Designing a nanobody against a nucleotidyltransferase domain

A methionine sits in a loop of the target, and the starting nanobody gathered aromatic side chains around it from both its framework and its CDR3 loop. The target is a nucleotidyltransferase domain-containing protein from Planctomycetota, possibly just one domain of it. All structures and outcomes here were computed, and none was measured in an experiment.

Target sequence: MVSFDKSVLNKCKAAVKEIVPEAEIYLFGSRARGEAQEFSDYDILIIVDQNADLKLSEKILDQIYPIELETEAMISFVVQNRKEWESPLSRAMPFHKNIKREGIRI

Starting nanobody: EVKLVESGGGLVQPGGSLRLSCAASGSIFRMFYMGWYRQTPGKQRDLVADISLHGSTDYGDSVKGRFTISRDNTKNTVYLQMNSLKPEDTAVYYCYGLGRVGPYYWGQGTQVTVSS

In silico complex, binder last:
């Protein structure tokens, strides 16, 4: 079982929290399932209480990119507004169900 | 504004093949996930396959080994190669996309009918 590097996750958490202190953050994908290969992405879900728009995502990307350079990790993220995330449509999607089943809150 | 446009559906005999395409057009950005769901009348939508921006794939149990999803990130397009088609694969196939932000995007659906 391939684990995840907590140092990478802690850096991501700190970077996101600098921008959105109340963000709820999950690791998902192969690293959360214990199926990751050495070069597998760190897939991060970021749930916020504000609009999840391109401006916010660009700010987050600006903080994530240096972490990728420092750690040589590939980091991908998805930003979702909490009301949209909790909507009946979102809750029916496999992505939402997968987060509930195997997501790791960080 | 982003639109998803499916193509490639149709009528095919059991054992045959079809290739679906779905292109995202409009605002220039890449989808984090692109994929396909299908809807059989009277049933919930089933995941067929999806693929991440980085090439990670997921398949529904009933199509694994027969269907192959791929994407061309330069065209913001996802493809579904469907081989060894069965009558049970008859459904409306919906393309979807999940960007880095915002809601899910859905196509209008394309009918696939597998019948002799």
């Amino acid at each position: 079982m391939v684990s995840f590097d907590k140092s990478v996750l802690n850096k991501c958490k700190a970077a996101v929290k600098e921008i959105v202190p109340e963000a709820e953050i999950y690791l998902f994908g192969s690293r959360a399932r214990g199926e990751a290969q050495e070069f597998s992405d760190y897939d991060i879900l970021i749930i916020v209480d504000q609009n999840a728009d391109l401006k916010l995502s660009e700010k987050i990307l600006d903080q994530i990119y240096p972490i990728e350079l420092e750690t040589e990790a590939m980091i991908s993220f998805v930003v979702q507004n909490r009301k949209e995330w909790e909507s009946p449509l979102s809750r029916a999607m496999p992505f939402h169900k997968n987060i509930k089943r195997e997501g790791i809150r960080i | 504004e982003v639109k998803l446009v499916e193509s490639g559906g149709g009528l095919v005999q059991p054992g045959g093949s079809l290739r679906l395409s779905c292109a995202a057009s409009g605002s220039i950005f890449r989808m984090f996930y692109m994929g396909w769901y299908r809807q059989t009348p009277g049933k919930q939508r089933d995941l067929v396959a999806d693929i991440s921006l980085h090439g990670s794939t997921d398949y529904g149990d009933s199509v694994k080994g027969r269907f192959t999803i791929s994407r061309d990130n330069t065209k913001n397009t996802v493809y579904l190669q469907m081989n060894s088609l069965k009558p049970e694969d008859t459904a409306v196939y919906y393309c979807y996309g999940l960007g880095r932000v915002g809601p899910y995007y859905w196509g209008q659906g394309t009918q696939v009918t597998v019948s002799s």

Residues are numbered sequentially along each chain, without an antibody numbering scheme. Each design mutated the best design so far, and its mutations were kept only if it ranked better.

The first design combined H to Y at position 54 with Y to V at position 104, and ranked far worse than the start. In CDR2, H54 had rested against the target's D41 and hydrogen bonded to its S76, while Y104 in CDR3 lay against the loop methionine, M93. The mutant could not be placed reliably, and neither mutation can be blamed alone.

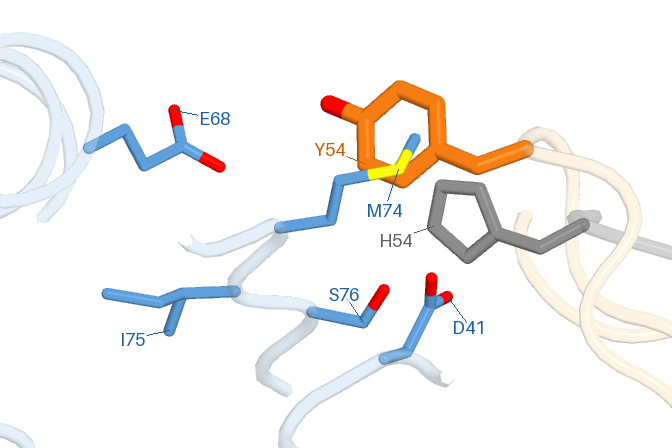
H to Y at position 54 near the target's D41 and S76, with the old side chain gray, the new one orange and target residues blue. These views use one predicted model apiece and draw its polar contacts as dashes; some don't hold up in repeat predictions, and the text doesn't count them.

G to E at position 102 ranked worse. This CDR3 glycine had hydrogen bonded through its backbone to the target's Q80. No dependable arrangement emerged with glutamate, so it is only an inference that the loop needs glycine's small size or flexibility.

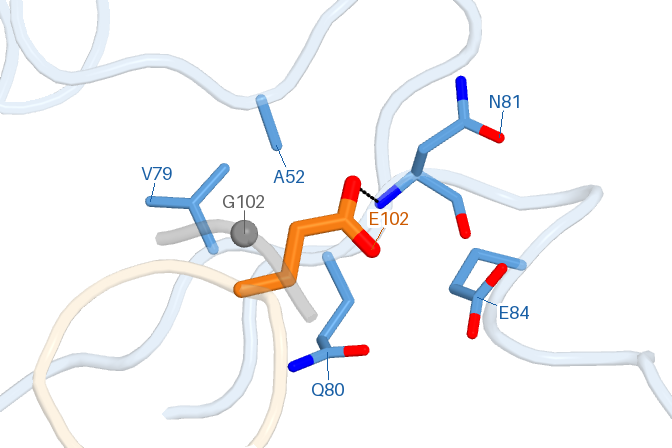
G to E at position 102, with the target's A52, V79 and Q80.

R to Q at position 100 left the ranking about the same. Glutamine preserved this CDR3 residue's backbone hydrogen bond to the target's V79 and its contact with F77, and hydrogen bonded to S57, which arginine had only leaned on. The binder's F29 also met the target's L54, but these additions brought no clear benefit.

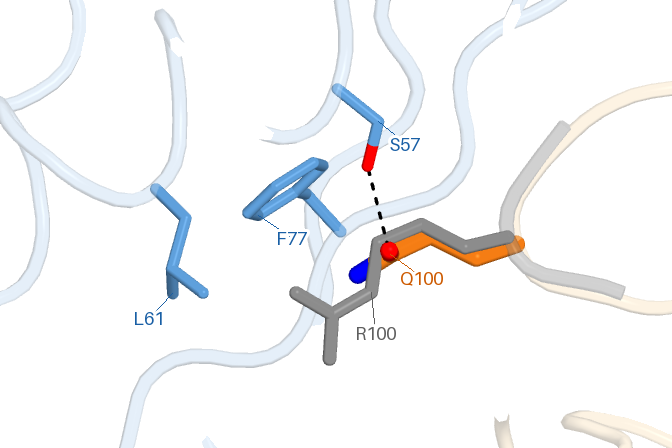
R to Q at position 100, with the target's S57, L61 and F77.

Pairing F to W at position 32 with P to F at position 103 was expected to hurt greatly. F32 in CDR1 had lain across the target's strand residues S76 and V78, while P103 in CDR3 only grazed its E84. The new complex was too uncertain to read. Added bulk or the loss of proline's stiffness could have been responsible.

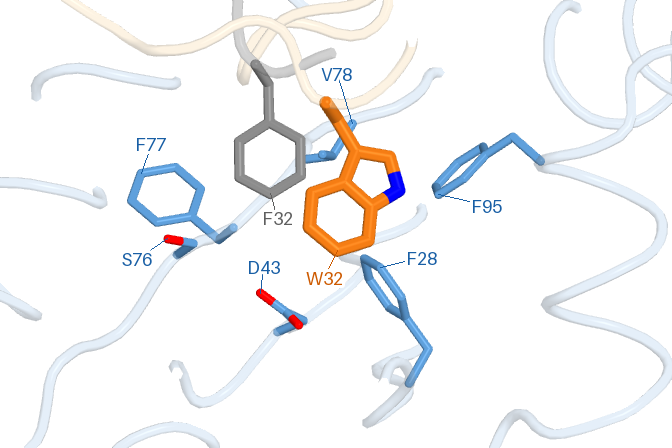
F to W at position 32, with the target's F28, S76 and V78.

F to H at position 32 made little difference. Histidine touched the target's F28 and V78 and hydrogen bonded to S76, suggesting that a more polar ring can fill the same space. Phenylalanine stayed.

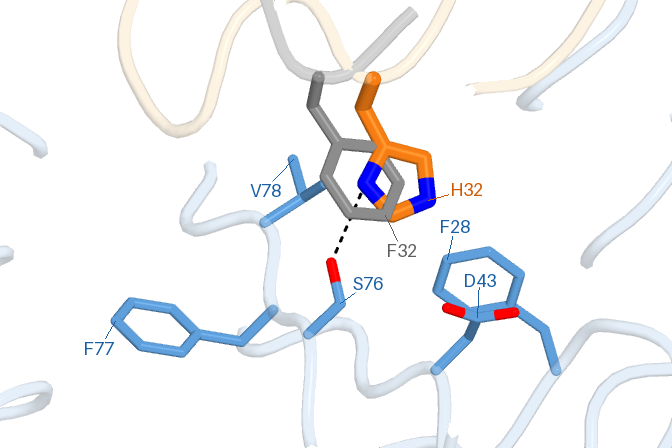
F to H at position 32, with the target's F28, S76 and V78.

A design with G to D at position 99 and Y to N at position 104 ranked far worse. In CDR3, G99 had brushed the target's V78 and Y104 had covered its M93. The mutant had no trustworthy placement. Polar groups may suit these hydrophobic neighbors poorly, though the two effects cannot be separated.

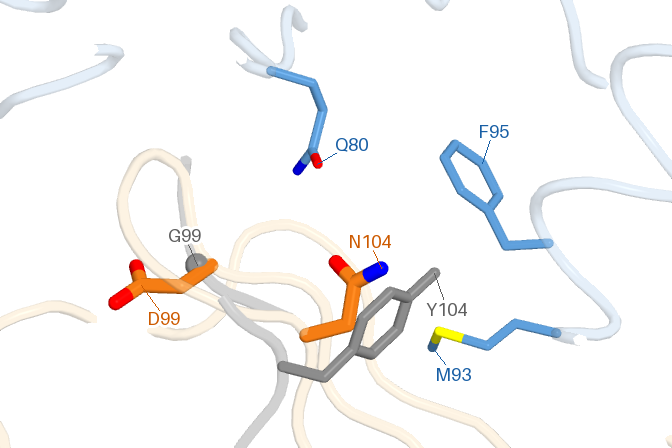
G to D at position 99 and Y to N at position 104, with the target's Q80, M93 and F95.

V to K at position 101 ranked far worse. Valine, in CDR3, had nestled among the target's A52, D53, L54 and V79. Lysine gave no reliable complex, perhaps because a flexible, charged chain fits this mostly nonpolar patch badly, even with an aspartate nearby.

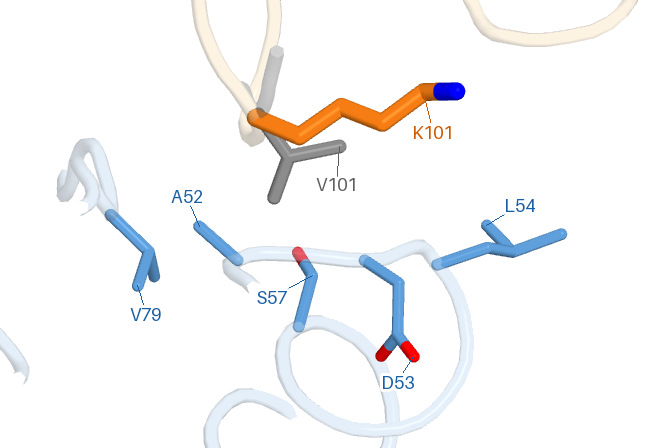
V to K at position 101, with the target's A52, D53, L54 and V79.

V to Y at position 101 ranked better and became the best design so far. Tyrosine kept the contacts with the target's A52, D53 and L54, and exchanged V79 for the helix residue S57. A broad ring plausibly covers this junction of loop and helix better than valine does.

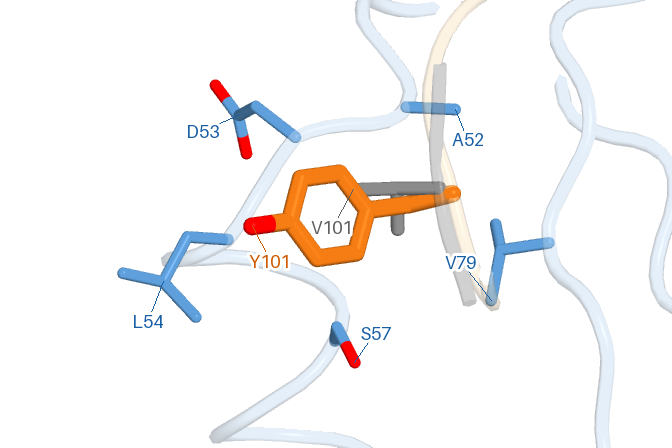
V to Y at position 101, with the target's A52, D53, L54 and S57.

With Y101 carried forward, Y to P at position 104 was expected to hurt. Proline still touched the target's M93. Elsewhere, the binder's G102 gained a backbone hydrogen bond to the target's V79, and the binder's H54 lost a hydrogen bond to the target's D43. Proline may have reshaped CDR3 and shifted how the nanobody sat.

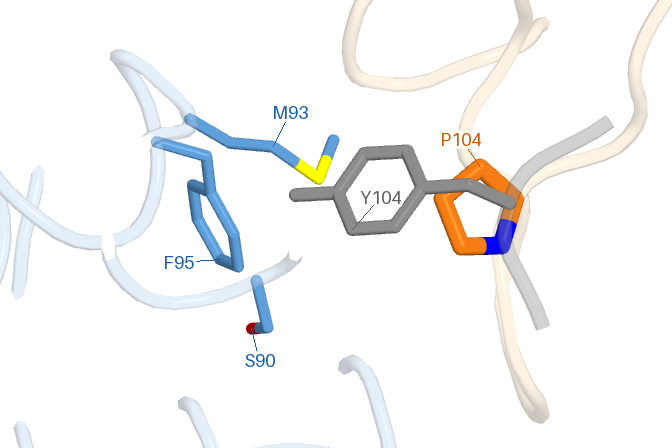
Y to P at position 104, with the target's S90, M93 and F95.

Changing L to N at position 98 produced a far worse ranking. This CDR3 leucine had pressed against the target's F95, and the mutant could not be positioned with confidence. Asparagine is similar in size but polar, so the loss of hydrophobic contact is a likely cause.

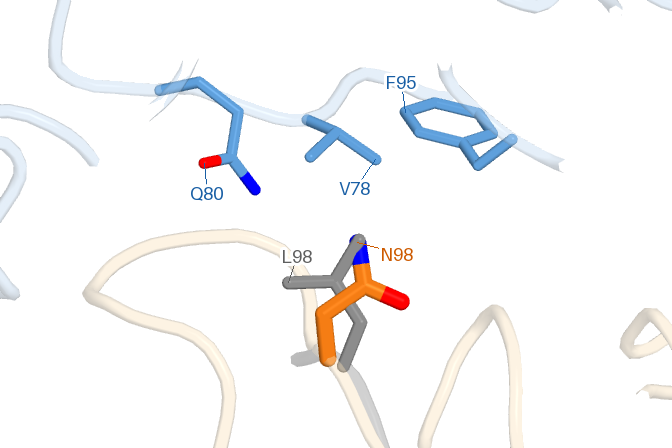
L to N at position 98, with the target's V78, Q80 and F95.

Y to W at position 33 ranked about level with the best design so far. Both rings at this CDR1 position met the target's F95. The larger one found no new partner and was not kept.

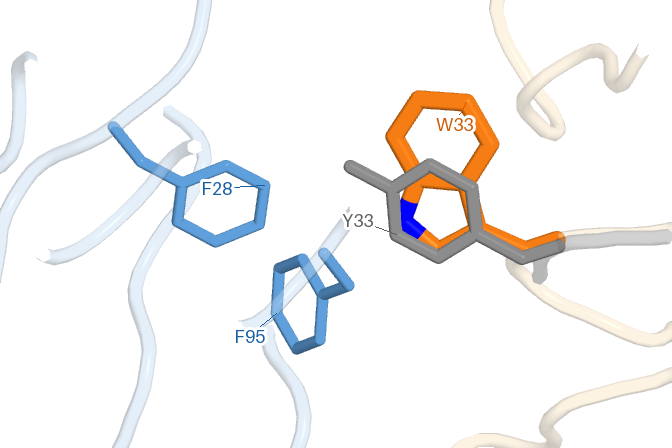
Y to W at position 33, with the target's F28 and F95.

F to L at position 32 ranked worse. In the best design so far, F32 spanned the target's F28, D43, S76 and V78, whereas leucine only skimmed S76, F77 and V78. The backbone hydrogen bond from the binder's G102 to the target's A52 also disappeared. Since histidine was tolerated, a flat ring seems to matter more here than hydrophobicity alone.

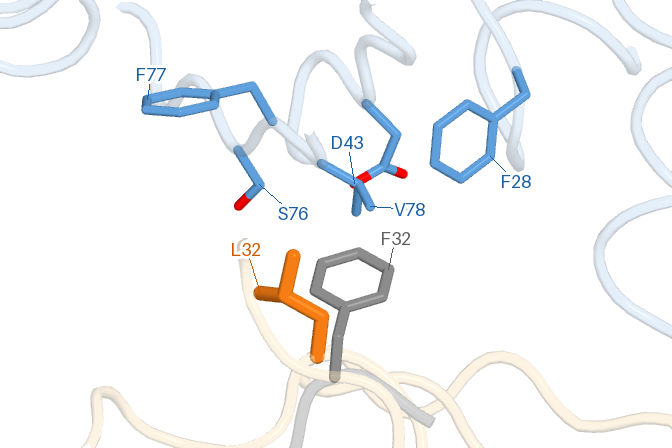
F to L at position 32, with the target's F28, D43, S76 and V78.

R to V at position 100 was expected neither to help nor to hurt. In the best design so far, arginine's notable contact was its backbone hydrogen bond to the target's V79. Valine retained that bond and added contact with the target's F77.

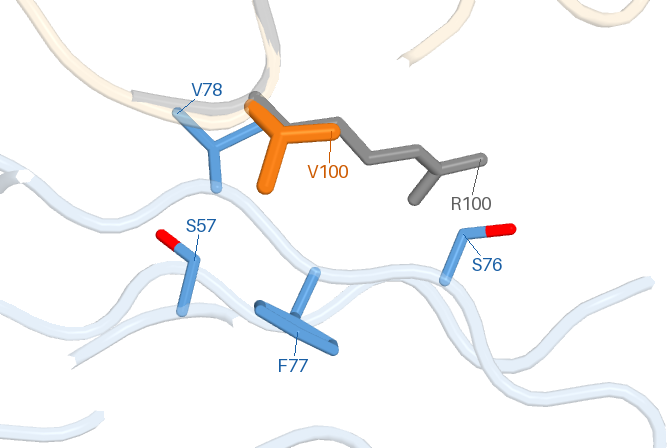
R to V at position 100, with the target's S57, F77 and V78.

R to W at position 100 also ranked about the same. Tryptophan reached the target's S57, L61 and F77 while keeping the bond to V79. With such different side chains performing alike, this position probably contributes mainly through its backbone. Arginine remained.

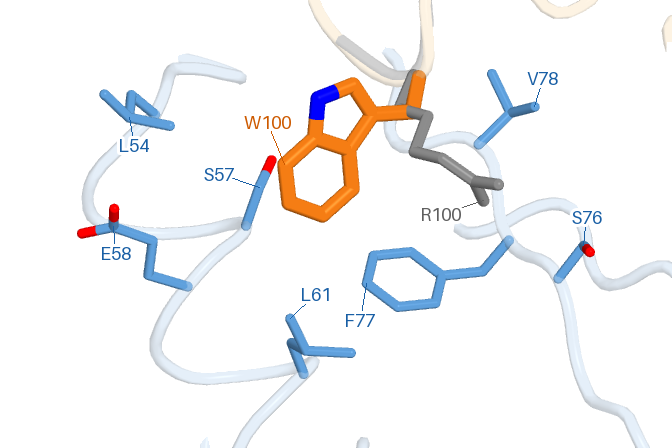
R to W at position 100, with the target's S57, L61 and F77.

Y to M at position 101 was expected to hurt. Methionine held on to the target's A52 and L54 but gave up D53 and S57. Next door, the binder's G102 lost its hydrogen bonds to the target's A52 and Q80 and bonded to V79 instead. The tyrosine ring may both cover the patch and steady the neighboring backbone.

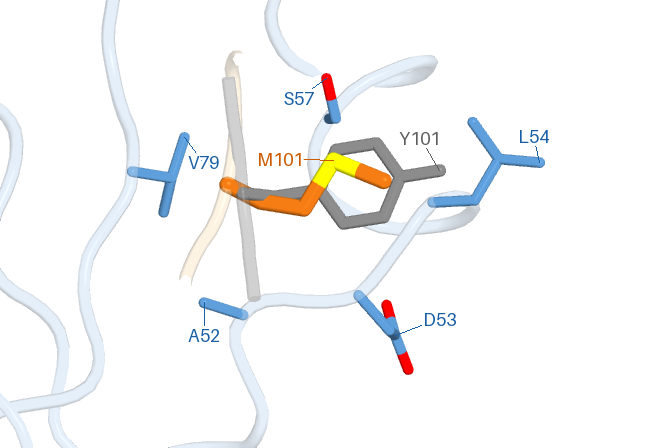
Y to M at position 101, with the target's A52, D53, L54 and S57.

Y to F at position 33 ranked far better and was carried forward. Tyrosine had been touching the target's F95, and phenylalanine touched F28 as well. That extra contact is a doubtful explanation, since tyrosine had also made it in the starting design. The mutation removes only a hydroxyl, which may have been costly to bury beside these aromatic rings.

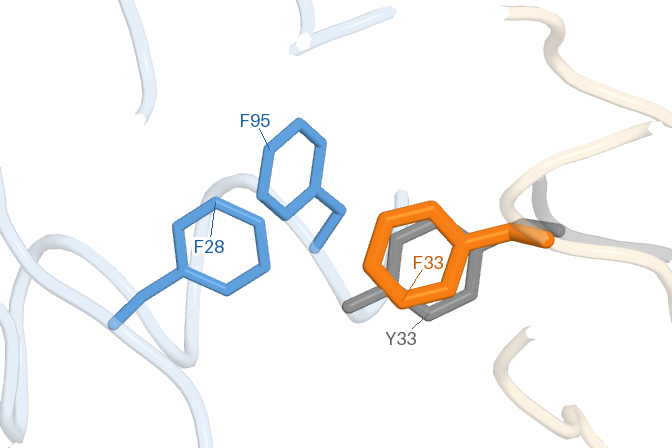
Y to F at position 33, with the target's F28 and F95.

Together, D to Q at position 50 and S to D at position 56 ranked better, and both CDR2 mutations were kept. Glutamine lay against the target's P94, as aspartate had. Serine had scarcely reached the target's R33, whereas D56 formed a salt bridge with it, although close to the like charge of the target's D43. The binder's F32 lost contact with the target's S76. The salt bridge is a plausible source of the gain, but neither mutation was tried alone.

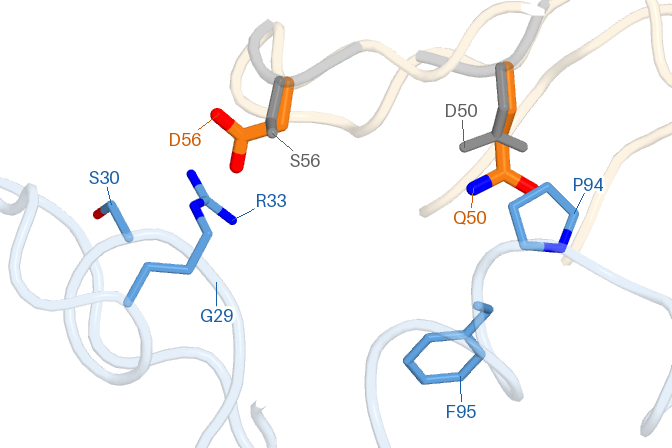
D to Q at position 50 and S to D at position 56, with the target's R33, P94 and F95.

That design was the best overall. Carrying F33, Q50, D56 and Y101, it ranked far better than the start, and its interface was predicted with confidence.

Final nanobody: EVKLVESGGGLVQPGGSLRLSCAASGSIFRMFFMGWYRQTPGKQRDLVAQISLHGDTDYGDSVKGRFTISRDNTKNTVYLQMNSLKPEDTAVYYCYGLGRYGPYYWGQGTQVTVSS

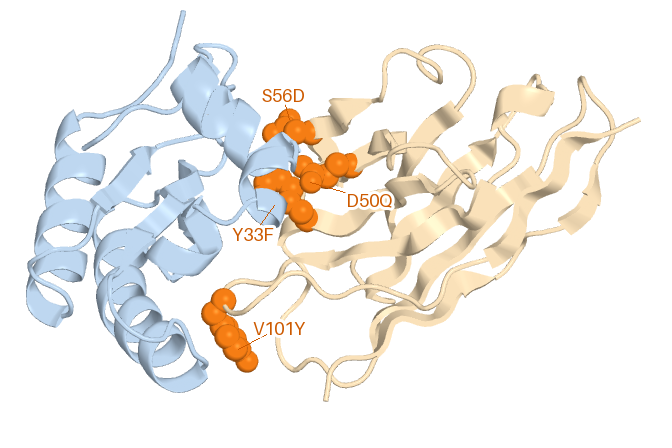
The whole final complex, with the target pale blue, the binder pale orange and side chains that differ from the start as orange spheres.

Against this target, the predictions favored hydrophobic cover for its F95, supplied by the binder's F33 and L98. They favored a flat ring, phenylalanine or histidine, at binder position 32 against the target's F28 and V78, and tyrosine at 101 against its A52, D53, L54 and S57. The target's M93 stayed surrounded by the binder's Y37, Y96, Y104 and W106. Of these, only Y104 was mutated, and every design replacing it ranked worse, though only proline was tried alone.

The favored polar contacts were backbone hydrogen bonds from binder position 100, where the side chain could vary widely, and from G102. In CDR2, the predictions favored Q50 and D56 as a pair, with D56 facing the target's R33 and the retained H54 bonding to its D41 and D43. They argued against asparagine at 98, leucine at 32, lysine or methionine at 101, glutamate at 102, and giving up the ring at 104.